Nanobody mutants against 7-cyano-7-deazaguanine synthase

The target is 7-cyano-7-deazaguanine synthase from Flavobacteriales, possibly a single domain of it: MKDYVLILASGGIDSTACIQFYKNLDFNIETLFIDYGQVSKYQELKAVKLITDFYNIKLRVIKINITKKEIGEITGRNAFFIFTALMSFYNDRGLIALGIHYGTSYYDCSTDFVNNVQKIIDKYSGETIKISAPFIKFNKKEIYEYCSLEKVPIHLCYSCELGKKQPCGQCLTCKDLELIYASTNK

The starting nanobody, numbered sequentially along its chain, is: QVQLQESGGGLVQAGGSLRLSCAASGTSSRIKSMGWYRQAPGKQREWVAGINSEGSTMYADFVKGRFTISRDNAKNTVFLQMNSLKPEDTAVYYCNRFPPSGYGIEIPWGKGTQVTVSS

Structure prediction before any mutation:
């Protein structure tokens, strides 16, 4: 029986790299997209559907109504994602995976955060459900290098935080990609 | 459980060559993409090169053109041919999966193999 992973998929490069990573490990993969009212939700969901079709893996969608729109850093977002995945985790054991990486200052992208949340999950699950973050020690350039090596379908991904059909050039994600392209073109 | 053993390091003069080997034991089904890494004293471990299961390769900017990663899938072995060595290449070299570790899914590092390049 294959090991199981539920991957928090946003339609972005980081979460798609995670899909490829667990595919390479021959995991039984399911993806979870959370619509929490983010401005980019329509473009993200479109991307995640194309990506999961490409990989031939199951996609679940959970919608949670939030009364105001948020752009950029949202307090508690990765904790919210992980516990939403836990509440919808139907297997008795396995991984909850996310594409967090080194190079942001956000607490919820740190190993300290993951250690703390894992302790809570262990009390609920009896230590059978583990958080996994294969790229947590990678910067954005290193994730892009992984994607290039493994032929990850980056062209299917959506990265703009403002929900534009074309990259806005203004959000943190668009700016990070511009820096990566500038460094790799030299 | 996967175990990694590096070999082939040594002392070499600048401009010289070394060939490193990495033997993996345990389950071969979990070693699709492999990488070489290095760590100089007082520095963080850094990625040097990667190779996927089909033989496609990628290199860090600082070693491109001087090093060649290759693999023998039948023997679960990965190699790093290092040419035109420089004193700044002095480090302990390690192999691991690419990515090597993250939270919750790790392969233990081997002891590494020392490469020392004298001027």

Every structure and outcome here reflects a computational prediction of the interface, and none is an experimental measurement.

The first mutant, G50→F in CDR2, is predicted to be severely damaging. Glycine only grazes target L149. Phenylalanine rests against that leucine, but the nanobody shifts and binder N52 loses its hydrogen bond to the L149 backbone. Binder K32 and M58 also leave target N24 and S148, respectively. The ring probably needs more room than the original pose allows.

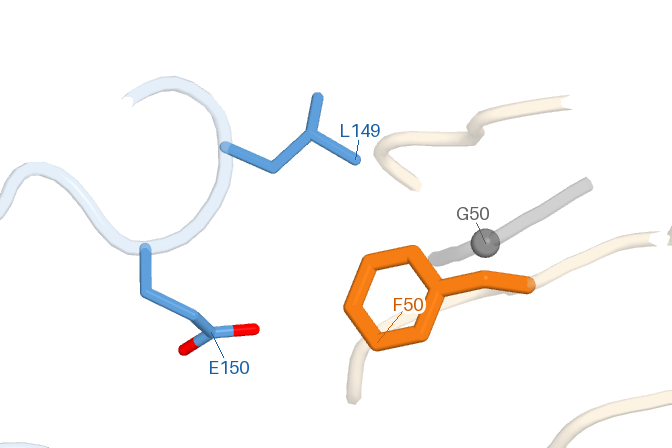
G50→F near target L149 and E150, with the old side chain gray, the new one orange and target residues blue. The close-ups each come from a single predicted structure, whose polar contacts are dashed; the description keeps to bonds found in a majority of the models.

G102→P + I105→M, both in CDR3, underperforms the starting design in silico. Proline turns a marginal position into a contact with target F21 and P134, while methionine keeps only L25 and F27 from isoleucine's patch of target F21, Y22, L25 and F27. Binder Y103 loses its backbone hydrogen bond to target S132. Proline may restrict the loop, but either mutation could be responsible.

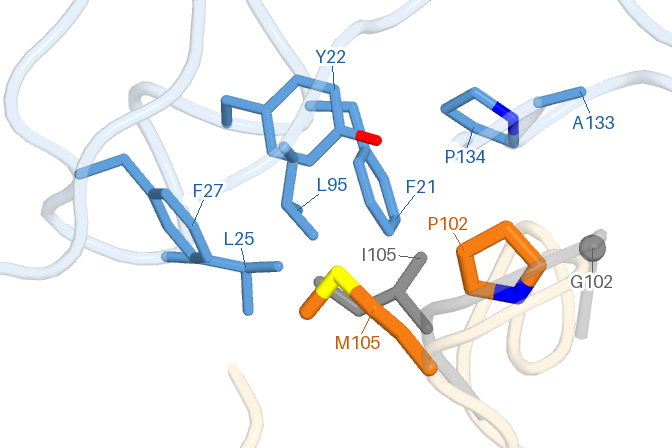
G102→P + I105→M with target F21, Y22, L25, F27, L95, A133 and P134.

With G50→I, predicted binding is weaker. Isoleucine engages target L149 hardly more than glycine does, and binder M58, R97 and F98 lose contacts with target S148, F21 and L149, respectively. The added bulk appears to unsettle its neighbors without offering anything in return.

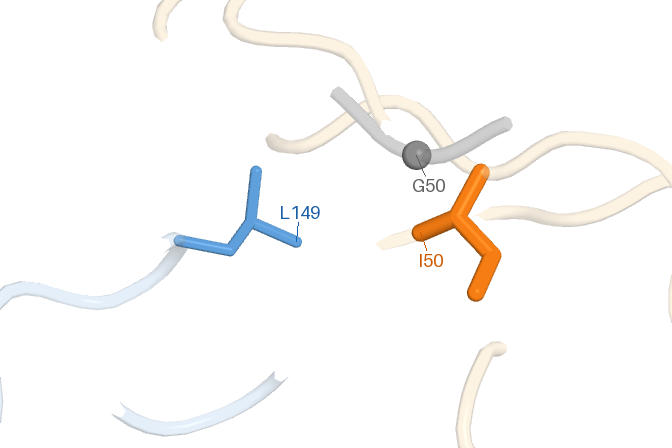
G50→I beside target L149.

N52→K + P100→W, spanning CDR2 and CDR3, is expected to reduce affinity sharply. In the starting design, N52 lies against target L149 and hydrogen-bonds to its backbone, while P100 contacts target F138. The mutant yields no reliable pose, so its contacts cannot be read and the two mutations' effects cannot be separated.

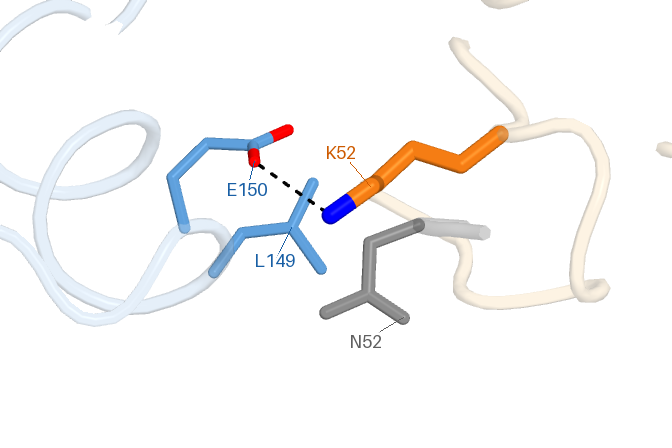
The N52→K site with target L149 and E150.

S33→I + F98→M, in CDR1 and CDR3, is predicted to be advantageous and becomes the working design. Isoleucine trades serine's hydrogen bond to target E150 for packing against Y146 and E150, and binder N52 now hydrogen-bonds to that glutamate. Methionine retains phenylalanine's contacts with target F138 and Y146 but releases L149. Binder P99 gains target P134, although Y103 loses a backbone hydrogen bond to target A133. The pair may cover Y146 better while leaving E150 a polar partner, but neither mutation is tested alone.

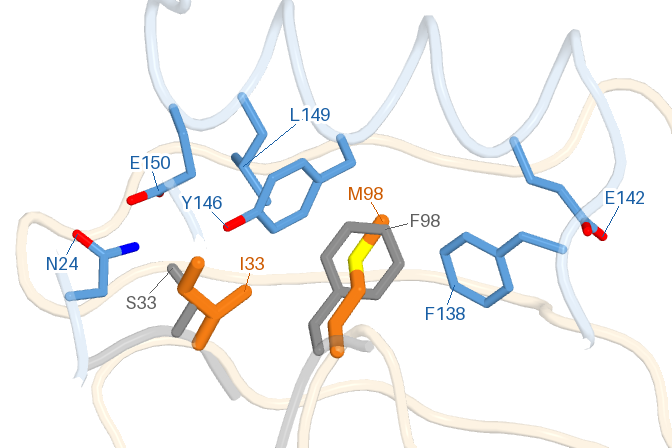
S33→I + F98→M with target N24, F138, E142, Y146, L149 and E150.

Adding M58→V in CDR2 outperforms the working design in silico and is carried forward. Valine meets the same target residues as methionine, E145 and L149, and binder G102 gains a backbone hydrogen bond to target S132. A shorter, less flexible side chain may sit more easily against this helix, though the local contacts do not explain the gain.

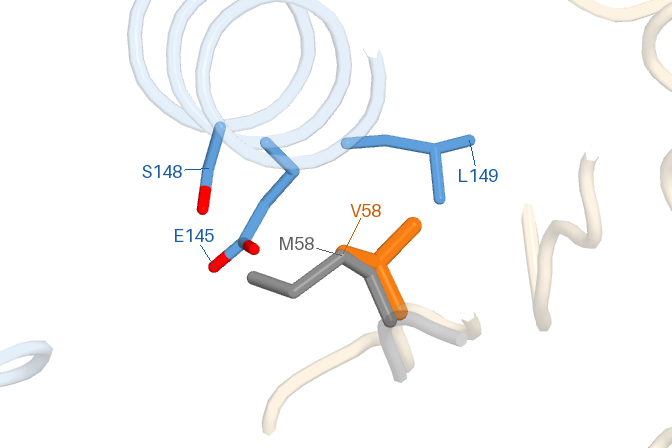
M58→V with target E145, S148 and L149.

G102→D + I105→L is predicted to be tolerated, with no clear change, and is not kept. Glycine's backbone hydrogen-bonds to target S132 and A133. Aspartate instead bonds to Y22, S132 and the A133 backbone, and touches P134. Leucine keeps target Y22, F27 and L95 but drops L25, while binder Y103 loses target T111 and its backbone bond to S132. The gains and losses may simply cancel.

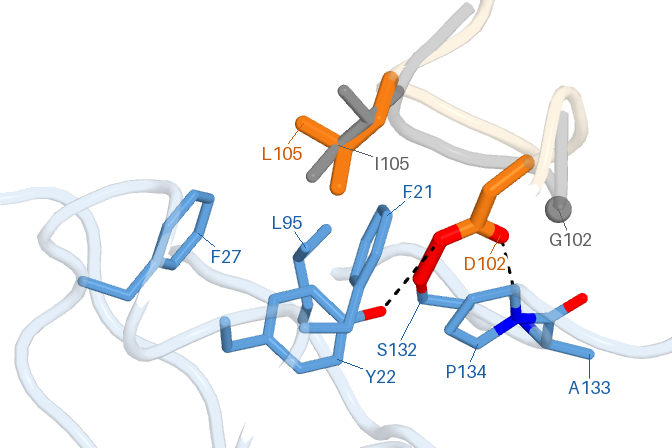
G102→D + I105→L with target F21, Y22, F27, L95, S132, A133 and P134.

Predicted binding is much weaker with P99→F in CDR3. Proline nestles among target F21, P134, F135, F138 and Y146, whereas the mutant has no dependable pose. Another aromatic ring might seem suited to this aromatic cluster, but it probably cannot reproduce proline's compact fit or backbone constraint.

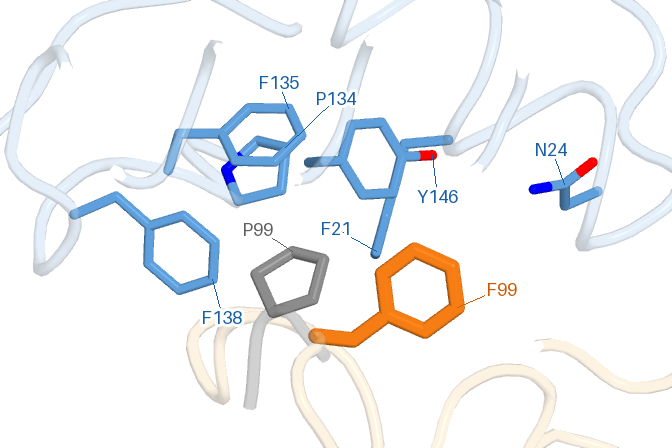
The P99→F site with target F21, N24, P134, F135, F138 and Y146.

I105→V is expected to enhance affinity and joins the working design. Isoleucine here contacts target Y22, L25, F27 and L95, while valine contacts F21 and L25. Nearby, binder S101 gains target P134, and Y103 moves from target T111 and V114 to L95 and K130. Binder G102 gives up its bond to target S132. The smaller side chain seems to let CDR3 settle differently, which may matter more than how much position 105 itself touches.

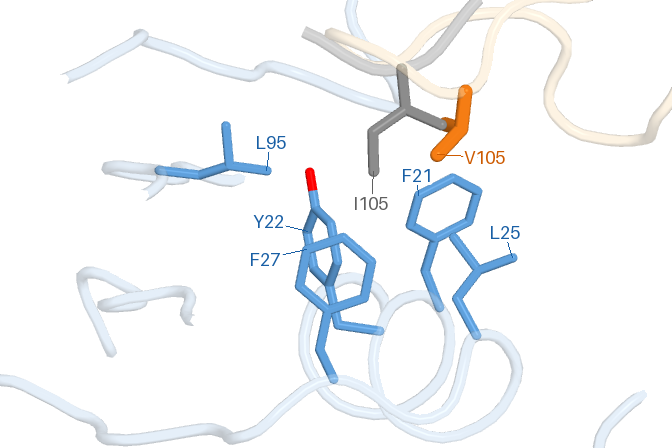
I105→V with target F21, Y22, L25, F27 and L95.

P100→R underperforms by a wide margin in silico. Proline lies against target F138, but arginine finds no stable partner, and binder framework residue Y37 loses F138 too. A long, charged side chain is likely a poor substitute for a rigid, nonpolar ring on this aromatic surface.

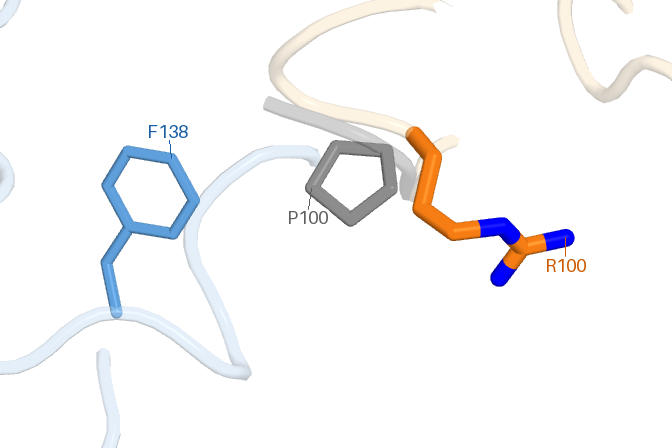
P100→R beside target F138.

P99→A is expected to reduce affinity greatly. Alanine keeps only faint contact with target F138 and Y146 out of proline's whole pocket. Binder I33 slips from target Y146 to L149, Y37 leaves F138, and N52 loses its bond to E150. A new salt bridge between binder E54 and target K151 does not compensate. Since a smaller residue also fares badly, excess bulk cannot be the whole explanation at position 99.

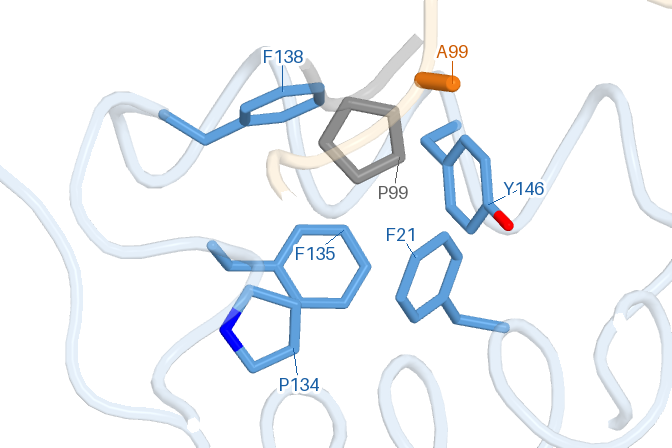
P99→A with target F21, P134, F135, F138 and Y146.

For P99→N, the prediction is again severe damage. Asparagine retains only target Y146 from the pocket, and the pose moves. Binder P100 picks up target F21, but framework residues Y37 and W47 lose target F138 and E142, and binder D61 loses its salt bridge to target K141. Large, small and polar replacements all suffer, suggesting that the site depends on proline's particular shape and rigidity.

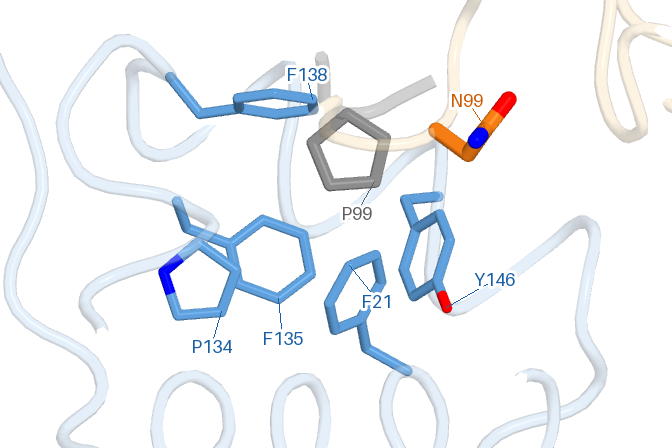
P99→N with target F21, P134, F135, F138 and Y146.

T57→I in CDR2 leaves predicted binding essentially unchanged and is not adopted. Both residues merely brush target L149, so the extra hydrophobicity apparently has little to act on.

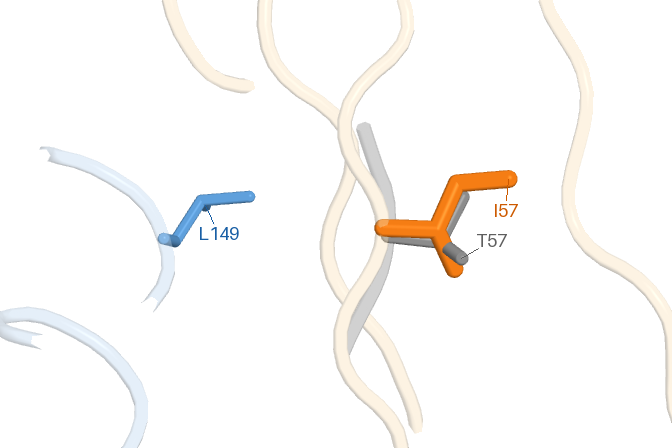
T57→I beside target L149.

G50→Y underperforms the working design in silico. Like glycine, tyrosine only skims target L149, and it adds just a faint contact with F138. Binder I33 and Y103 gain target L149 and V114, but Y37 and S101 lose target F138 and P134. As with phenylalanine and isoleucine, a large side chain here seems to disturb the surrounding fit.

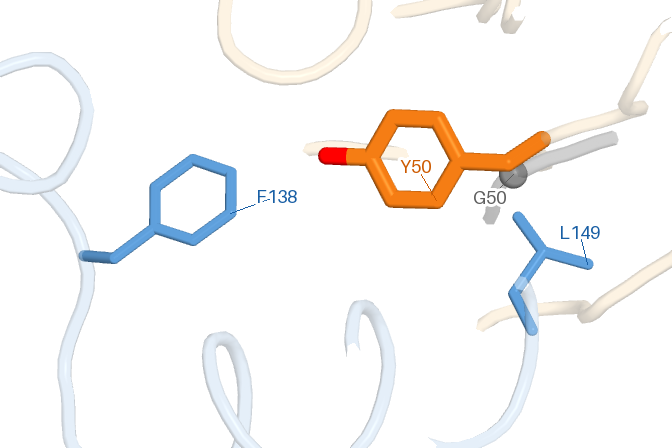
G50→Y with target F138 and L149.

S56→Q in CDR2 is predicted to be neutral, and the working design stands. Serine is at the edge of contact with target L149, and glutamine reaches toward K151 as well without engaging either firmly, consistent with a peripheral position.

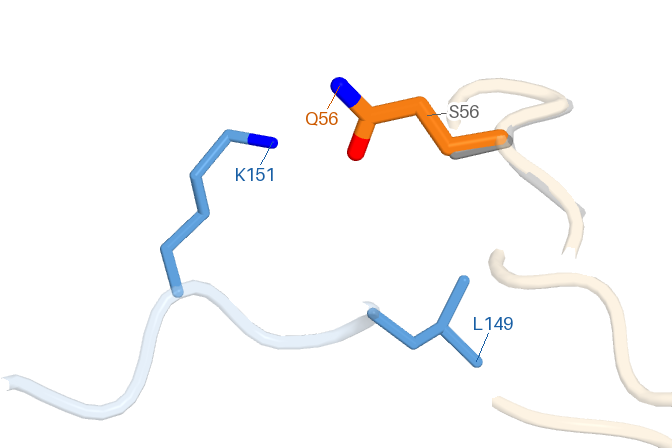
S56→Q with target L149 and K151.

The best design carries S33→I + M58→V + F98→M + I105→V. It has a confidently modelled interface and far stronger predicted binding than the starting nanobody: QVQLQESGGGLVQAGGSLRLSCAASGTSSRIKIMGWYRQAPGKQREWVAGINSEGSTVYADFVKGRFTISRDNAKNTVFLQMNSLKPEDTAVYYCNRMPPSGYGVEIPWGKGTQVTVSS

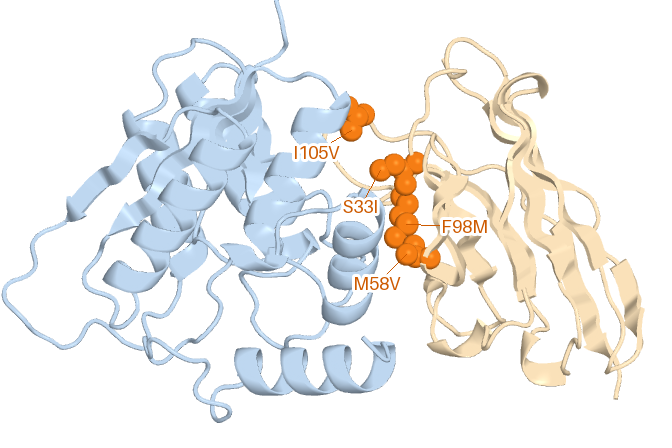
The final complex, with the target pale blue, the binder pale orange and side chains that differ from the start as orange spheres.

The predictions favor compact, nonpolar side chains against this target's aromatic surface. Binder P99 is central, filling the pocket of target F21, P134, F135, F138 and Y146, while P100 and framework Y37 and W47 cover F138. Binder I33 and M98, favored as a pair, meet target Y146. Valine suits both binder position 58, against target E145 and L149, and position 105, against target F21 and L25. The favored models also retain polar anchors: binder N52 to target E150 and the L149 backbone, D61 to target K141, and the Y103 backbone to target S132. Binder positions 56 and 57 accept the changes tried without benefit. The predictions argue against bulk at binder G50, replacing P99, and a long, charged residue in place of P100.